The binder in this run, an antibody Fv, covers a patch of CbpM, a chaperone-modulator protein from Pseudomonadota. The patch joins an acidic stretch near the target's N-terminus to neighbouring helical surface with exposed hydrophobic side chains. Every structure and binding outcome here is computed, and none has been measured.

Target sequence: MIVLDEEEITLADLTRTCRVRTEWVMELVDEGVIEPRSHAGPQWRFSATSIVRIQKAQRLQSDLGVNVPGIALALQLLDRIDNLESRLRAASVRPELHDHDDD

Starting design: VH: EVQLQQSGAELVKPGASVKLSCTASGFTSTLYFIHWVKQRPEQGLEWIGRILVFAGLTKYDPKFQGKATITADTSSNAAYLQLSSLTSEDTAVYFCARYEGNKAYWGQGTLVTVSS VL: DIVLTQSPASLAVSLGQRATISCRASESLYDSGKNYLHWYQQKPGQPPKLLIYRASNLQSGIPTRFSGSGSRTDFTLTINPVEADDVATYYCQQSYDQIYAFGGGTKLEIK

Predicted structure:
């Protein structure tokens, strides 16, 4: 089956679409921000969802000036928050007084 | 409900161009692929190409390079297949398809007839 | 480019018997524990319908008499037992690279 998370783009497609340098993407891979489907540098293939992840990384770098390890930490913490909020909703209780615009 | 709706049948003359549409509804993801597939009468399926919607990233089977152009309009949730310099070899049903999860969703197909 | 060769081009099978359809790829379709080969059924006037994904996984709603096997370059779709509703053309498709080629198709008829 061809599914969105199994449909792949190349490293070249990713760098061109996101307008980033290959070296930047390689740093993101080294820090685990994105994970290629195939190992071996220029032959790497990525899930199309990697585009969204790189766009978030670019925003963190440009807005806050964090380095790639800082980007990795920030994204990991945001993923954790999303997971915990999702589990709270599944428990049939909305967080009371959630006054951030994260929904 | 989830569906892909394709534009209606086309009767066109050799040498002309035609633009077919495929509109997605009921899907929730905004980053997705739309594939185009050709089937000539009584013949097999031929994959033409795909587009990653919102990113505009396309890939084509080399035999359709120069013949087919795939585009998308994110405001209307539509993908398009343009066929140029039409000949009798282009007479076919053209399907669009989208894959989500472990499911394949297909449009109903659009018949293009190239006749002088 | 990856070429998929289906055999036979057509076959006729008696009701209740086994039908076996082969798809051979010019390159391995295997990566990281998965074979990127899929099987479709198409009846006249209808779009294709996914039967088997990733060589051997049965799609939801498809009868268990359909099964897929094989790996790397050699793949098989088996229909056992064949029923009248199975009259159709069957296609393999690969998704290993960014060019998602179909096989040439195998037309199944009841004898």
């Amino acid at each position: 089956m061809i599914v969105l998370d199994e449909e792949e783009i190349t490293l070249a497609d990713l760098t061109r679409t996101c307008r980033v340098r290959t070296e930047w993407v390689m740093e993101l891979v080294d820090e685990g921000v994105i994970e290629p489907r195939s190992h071996a540098g220029p032959q790497w293939r990525f899930s199309a969802t990697s585009i969204v992840r790189i766009q978030k990384a670019q925003r963190l770098q440009s807005d806050l000036g964090v380095n790639v390890p800082g980007i990795a930490l920030a994204l990991q913490l945001l993923d954790r928050i999303d997971n915990l909020e999702s589990r709270l909703r599944a428990a049939s209780v909305r967080p009371e007084l959630h006054d951030h615009d994260d929904d | 409900e989830v569906q892909l709706q394709q534009s209606g049948a086309e009767l066109v003359k050799p040498g002309a161009s035609v633009k077919l549409s495929c509109t997605a509804s009921g899907f929730t993801s905004t980053l997705y692929f739309i594939h185009w597939v050709k089937q000539r009468p009584e013949q097999g399926l031929e994959w033409i190409g795909r587009i990653l919607v919102f990113a505009g990233l396309t890939k084509y089977d080399p035999k359709f390079q120069g013949k087919a152009t795939i585009t998308a309009d994110t405001s209307s949730n539509a993908a398009y297949l343009q066929l140029s310099s039409l000949t009798s070899e282009d007479t076919a049903v053209y399907f669009c398809a989208r894959y989500e999860g472990n499911k394949a969703y297909w449009g109903q197909g659009t018949l293009v007839t190239v006749s002088s | 480019d990856i070429v998929l060769t289906q055999s036979p081009a057509s076959l006729a099978v008696s009701l209740g018997q086994r039908a076996t359809i082969s798809c051979r790829a010019s390159e391995s379709l295997y990566d990281s524990g998965k074979n990127y080969l899929h099987w479709y059924q198409q009846k006249p006037g209808q779009p294709p319908k996914l039967l088997i994904y990733r060589a051997s996984n049965l799609q939801s709603g498809i009868p268990t008499r359909f099964s897929g096997s094989g790996s790397r370059t050699d793949f098989t779709l088996t229909i056992n037992p064949v029923e009248a509703d199975d009259v159709a053309t069957y296609y393999c498709q690969q998704s290993y690279d960014q060019i998602y080629a179909f096989g040439g198709g195998t037309k199944l008829e009841i004898k």

Numbering is sequential along each chain. Antibody residues are marked heavy-chain or light-chain, and unmarked residues belong to the target. At the start, the heavy chain meets Glu7, Ile9, Asp13 and Ala48, while the light chain's contacts include Glu6 and Arg45. Each trial modifies the incumbent, the best design so far, and is compared with it.

## Trial 1: heavy-chain 55

Heavy-chain Ala55, in CDR-H2, changes to Leu. The alanine only grazes Thr17 and Ile51 on the target's helices. The variant scores far below the incumbent. The complex has no reliable predicted arrangement, perhaps because leucine is too long for this space.

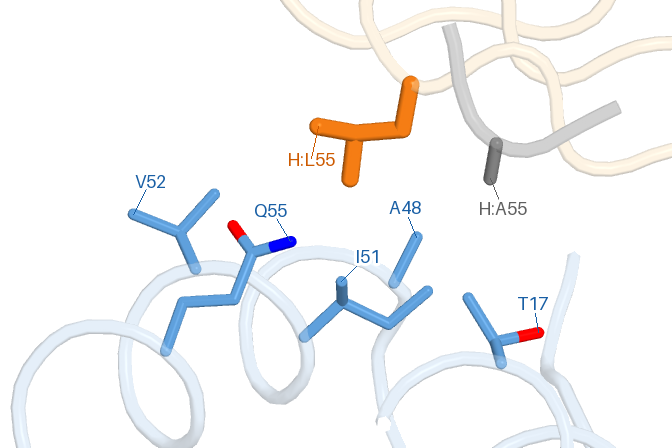
Heavy-chain Ala55 to Leu near Thr17 and Ile51, with the old side chain gray, the new one orange and target residues blue. The close-ups each come from a single predicted structure, whose polar contacts are dashed; the text counts only contacts that most of the models share.

## Trial 2: heavy-chain 57

Heavy-chain Leu57, which rests against Ile9 and Asp13 from CDR-H2, changes to His. This is a far poorer predicted binder, and its placement is uncertain. A polar ring probably cannot replace leucine's hydrophobic fit against Ile9.

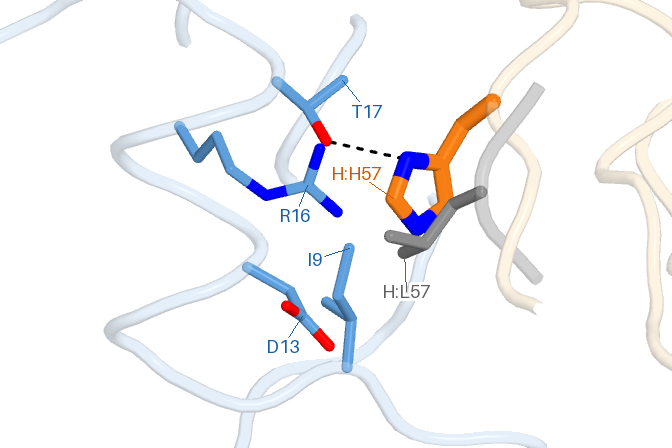
Heavy-chain Leu57 to His, near Ile9 and Asp13.

## Trial 3: heavy-chain 57, light-chain 53

Heavy-chain Leu57, beside Ile9 and Asp13, changes to Tyr, and light-chain Tyr53, a framework residue without lasting target contact, to Leu. The pair scores far below the incumbent. No dependable binding geometry emerges. The bulky ring may crowd Ile9, though the framework change could also contribute.

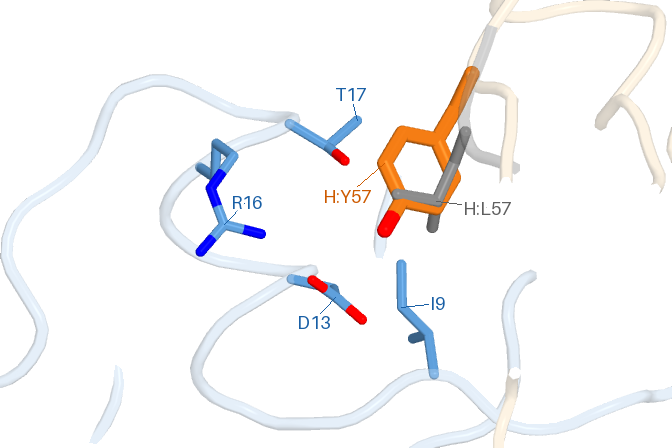
Heavy-chain Leu57 to Tyr, near Ile9 and Asp13.

## Trial 4: heavy-chain 31 and 59

Heavy-chain Leu31, touching Ala48 from CDR-H1, changes to Lys. Heavy-chain Lys59 in CDR-H2, which makes no regular contact, changes to His. The result is a better predicted binder and becomes the incumbent.

The new lysine lies against Val52, the histidine touches and hydrogen-bonds to Asp13, and heavy-chain Phe54 settles onto Ile51 and Val52. Heavy-chain Phe33 leaves Ala48, and light-chain Gln98 loses its bond to the Glu8 backbone. Better helix coverage plausibly outweighs these losses, but neither change can be credited alone.

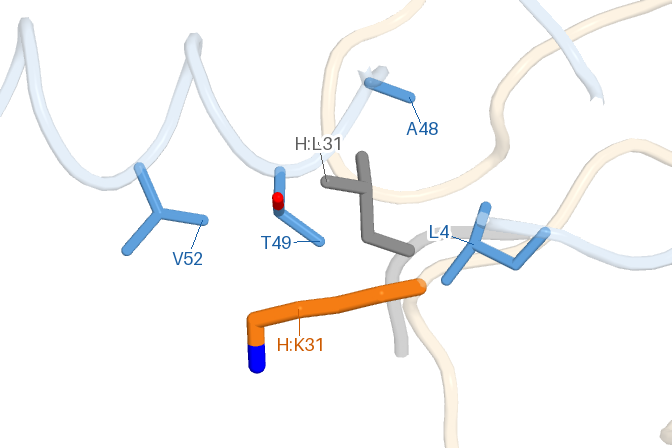
Heavy-chain Leu31 to Lys, near Ala48 and Val52.

## Trial 5: heavy-chain 33 and 102

Heavy-chain Phe33, pressed against Glu7 and Ile9 from CDR-H1, changes to Asn. Heavy-chain Asn102 in CDR-H3, with no consistent contact, changes to Val. Predicted binding is far poorer, and the antibody cannot be placed with confidence. Removing the ring's hydrophobic surface is the likelier cause, although the changes are not separated.

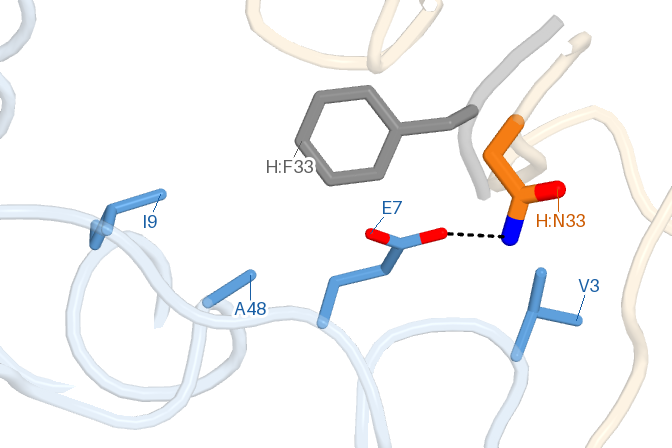
Heavy-chain Phe33 to Asn, near Glu7 and Ile9.

## Trial 6: heavy-chain 33, light-chain 96

Heavy-chain Phe33, against Glu7 and Ile9, changes to Met, and light-chain Tyr96, brushing Arg45 from CDR-L3, to Leu. This design scores below the incumbent. The antibody shifts on the target: methionine keeps Glu7 but loses Ile9, and the leucine forms a backbone hydrogen bond to Arg45. A flexible side chain may cover Ile9 less well than the phenyl ring.

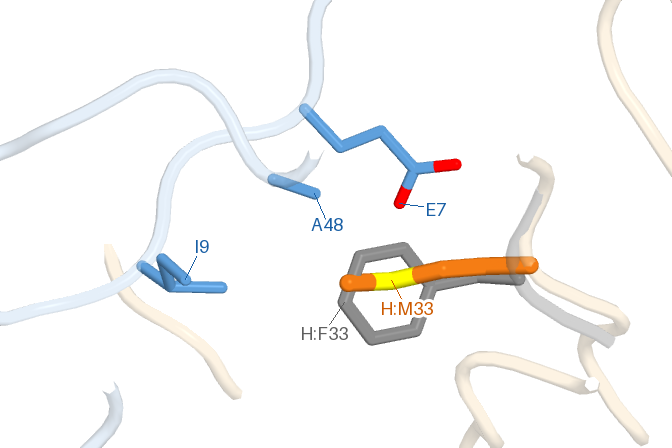
Heavy-chain Phe33 to Met, near Glu7 and Ile9.

## Trial 7: light-chain 98

Light-chain Gln98 in CDR-L3, which touches Thr10 and hydrogen-bonds to Asp13, changes to Thr. It scores above the incumbent and is carried forward.

Threonine only skims Glu8, Ile9, Thr10, Asp13 and Arg45. However, light-chain Asp31 and light-chain Tyr96 now reach His39, the tyrosine with a hydrogen bond. The shorter side chain may let the light chain settle against that target loop, so a change can help through its neighbours.

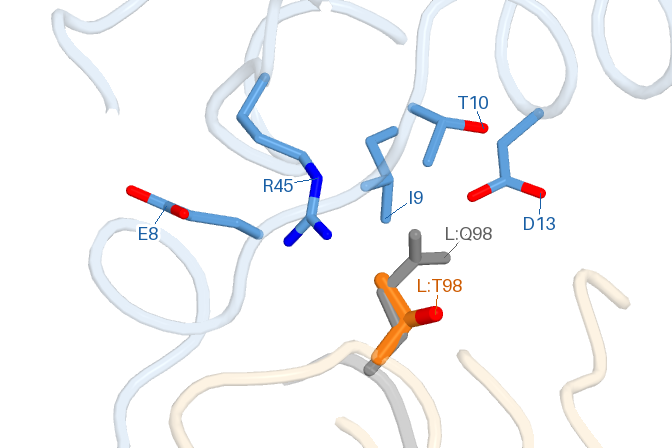
Light-chain Gln98 to Thr, near Thr10, Asp13 and Arg45.

## Trial 8: heavy-chain 55, light-chain 36

Heavy-chain Ala55, now against Ile51, changes to Val, and light-chain Tyr36 in CDR-L1, without a stable contact, to Lys. Together they give a better predicted binder, the new incumbent.

Valine contacts both Thr17 and Ile51, apparently fitting where the longer leucine did not. Lysine forms a salt bridge with Glu8, and light-chain Asp31 gains hydrogen bonds to Ser38 and the His39 backbone. Either change, or both, could be responsible.

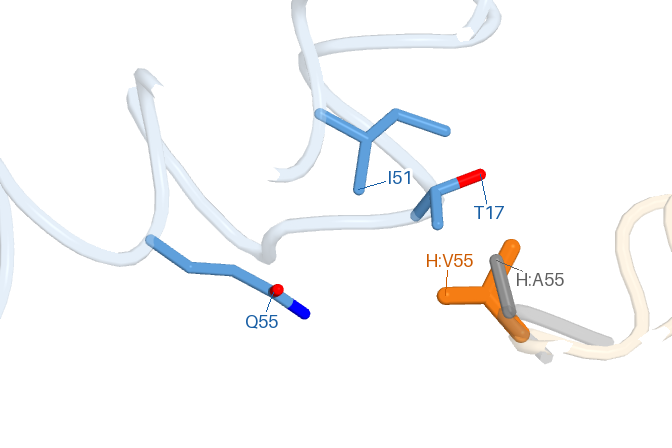
Heavy-chain Ala55 to Val, near Thr17 and Ile51.

## Trial 9: light-chain 96 and 98

Light-chain Tyr96, which touches and hydrogen-bonds to His39, changes to Gln. Light-chain Thr98, loosely beside Thr10 and its neighbours, changes to Asn. The outcome is a poorer predicted binder. Glutamine makes a backbone bond to Arg45, asparagine stays loosely engaged, and light-chain Asp31 loses its bonds to Ser38 and His39. Releasing that loop may explain the drop.

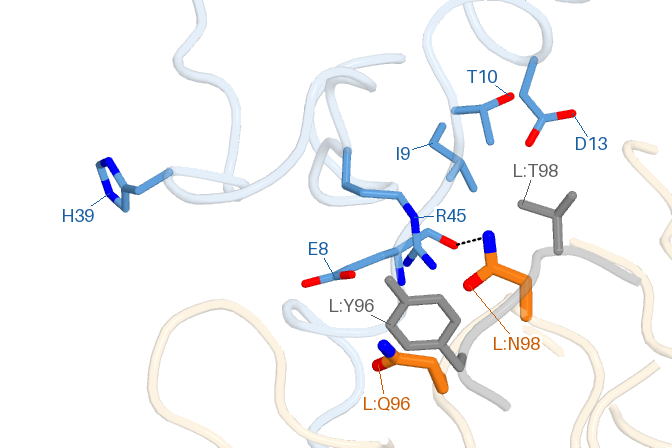
Light-chain Tyr96 to Gln and Thr98 to Asn, near Thr10, His39 and Arg45.

## Trial 10: heavy-chain 57

Heavy-chain Leu57, still against Ile9 and Asp13, changes to Asp. The design falls far below the incumbent, with no trustworthy model of the complex. Aspartate presumably gives up the hydrophobic contact while also repelling Asp13.

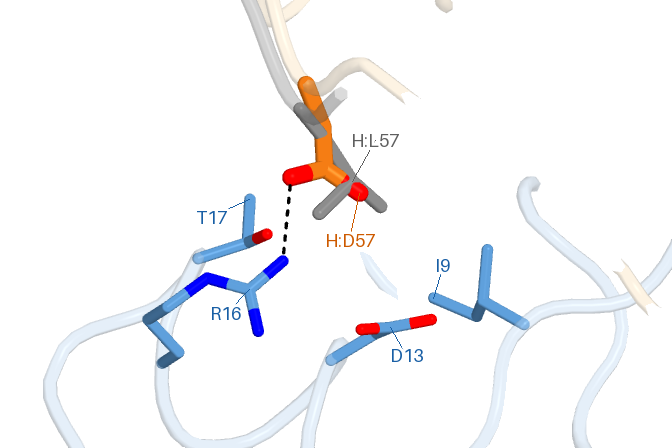
Heavy-chain Leu57 to Asp, near Ile9 and Asp13.

## Trial 11: light-chain 31

Light-chain Asp31 in CDR-L1 changes to Ser. The aspartate hydrogen-bonds to Ser38 and His39 but sits near the like-charged Glu8. The variant scores about level with the incumbent, which stays. Serine just grazes Ser38, and light-chain Tyr96 gains a backbone bond to Arg45. The lost bonds may be worth little, or relief from repulsion may offset them.

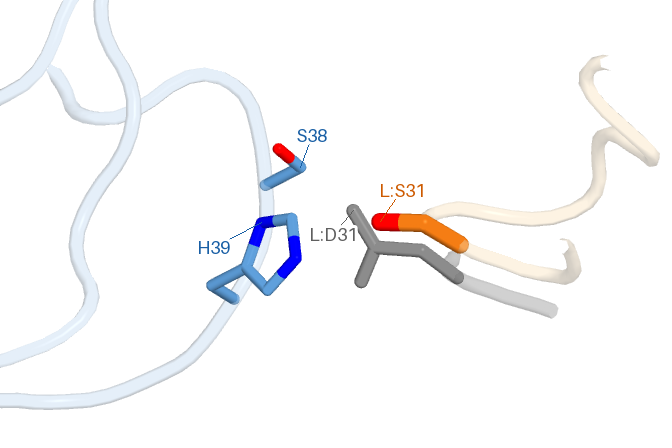
Light-chain Asp31 to Ser, near Ser38 and His39.

## Trial 12: heavy-chain 52 and 99

Heavy-chain Leu52, touching Ala48 from CDR-H2, changes to Ile, as does heavy-chain Tyr99, which lies against Glu7 from CDR-H3. This makes a far poorer predicted binder. Ala48 stays covered, but contact with Glu7 thins, and light-chain Tyr96 trades its His39 hydrogen bond for a backbone bond to Arg45. Losing the ring over Glu7 may matter most, though altered branching beside Ala48 could contribute.

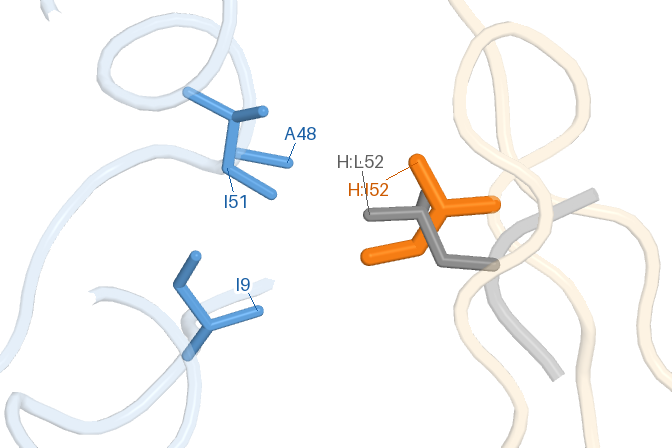
Heavy-chain Leu52 to Ile, near Ala48.

## Trial 13: heavy-chain 101

Heavy-chain Gly101 in CDR-H3, in faint contact with Val3, changes to Asn. Predicted binding is essentially unchanged, and the incumbent remains. Asparagine finds no lasting partner, suggesting a peripheral position. The salt bridge from light-chain Asp97 to Arg45 disappears without evident cost.

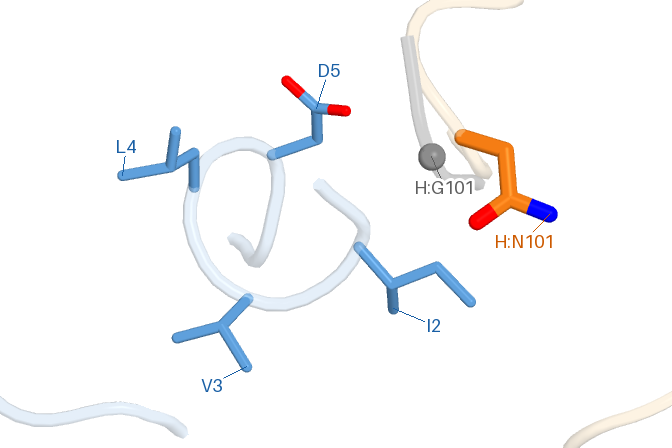
Heavy-chain Gly101 to Asn, near Val3.

## Trial 14: heavy-chain 33, light-chain 97

Heavy-chain Phe33, against Glu7 and Ile9, changes to Tyr, as does light-chain Asp97, the CDR-L3 partner of Arg45. The combination scores far below the incumbent.

The light-chain tyrosine touches Thr10 and Arg45 and hydrogen-bonds to Gln43. The heavy-chain tyrosine loses Ile9, heavy-chain Leu52 leaves Ala48, and light-chain Asp31 loses bonds to Ser38 and His39. Added bulk at either site may push the hydrophobic contacts apart.

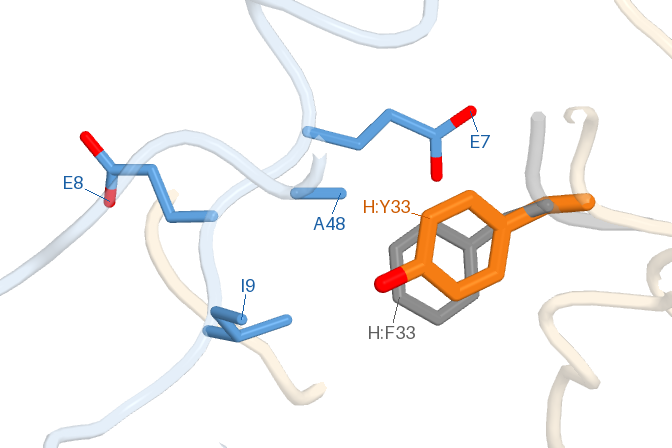
Heavy-chain Phe33 to Tyr, near Glu7, Ile9 and Ala48.

## Trial 15: light-chain 34

Light-chain Lys34 in CDR-L1, salt-bridged to Glu6, changes to Tyr. The two designs score about the same, so the incumbent stands. Tyrosine makes no persistent contact. The bridge may be dispensable because light-chain Arg54 also pairs with Glu6.

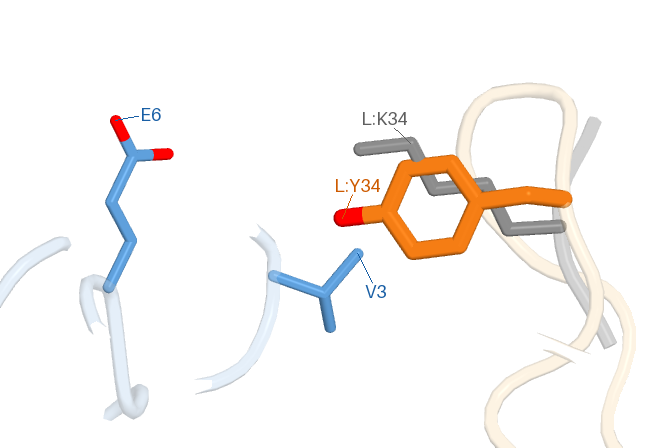
Light-chain Lys34 to Tyr, near Glu6.

## Trial 16: heavy-chain 57, light-chain 96

Heavy-chain Leu57, against Ile9 and Asp13, changes to Lys, and light-chain Tyr96, bonded to His39, to Ser. The variant is a far poorer predicted binder.

Lysine forms a salt bridge with Asp13 but loses Ile9 and approaches the like-charged Arg16. Serine makes a backbone bond to Arg45, while light-chain Asp31 loses bonds to Ser38 and His39. The new bridge apparently cannot repay the combined losses.

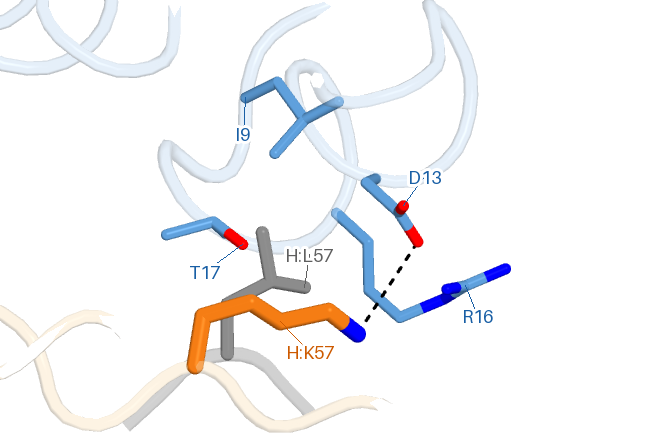
Heavy-chain Leu57 to Lys, near Ile9, Asp13 and Arg16.

## What the target wants

The best design comes from trial 8. It carries heavy-chain Leu31 to Lys, Ala55 to Val and Lys59 to His, plus light-chain Tyr36 to Lys and Gln98 to Thr. It is a far better predicted binder than the start, with a moderately confident modelled interface.

Final design: VH: EVQLQQSGAELVKPGASVKLSCTASGFTSTKYFIHWVKQRPEQGLEWIGRILVFVGLTHYDPKFQGKATITADTSSNAAYLQLSSLTSEDTAVYFCARYEGNKAYWGQGTLVTVSS VL: DIVLTQSPASLAVSLGQRATISCRASESLYDSGKNKLHWYQQKPGQPPKLLIYRASNLQSGIPTRFSGSGSRTDFTLTINPVEADDVATYYCQQSYDTIYAFGGGTKLEIK

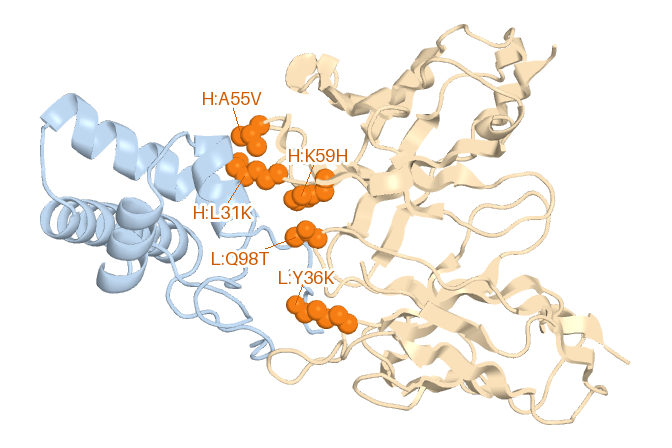
The final complex, with the target pale blue, the binder pale orange and side chains that differ from the start as orange spheres.

The predictions favor closely fitted hydrophobic side chains at the centre: heavy-chain Phe33 and Leu57 against Ile9, and heavy-chain Leu52, Phe54 and Val55 across the helical surface at Thr17, Ala48, Ile51 and Val52. Heavy-chain Tyr99 adds a ring over Glu7.

Around this core, they favor hydrogen-bond donors and positive charges facing the acids: heavy-chain His35 and Arg50 at Glu7, heavy-chain His59 at Asp13, and light-chain Lys36 at Glu8. A compact light-chain Thr98 seems to help light-chain Tyr96 reach His39. Light-chain positions 31 and 34 and heavy-chain 101 tolerate the replacements tried.

The predictions argue against charged or aromatic replacements for heavy-chain Leu57, and against a side chain as long as leucine at heavy-chain 55. Replacing heavy-chain Phe33 or light-chain Tyr96 also looks risky, though both were only tested alongside other changes. Above all, they discourage trading hydrophobic contact with Ile9 for a new polar bond.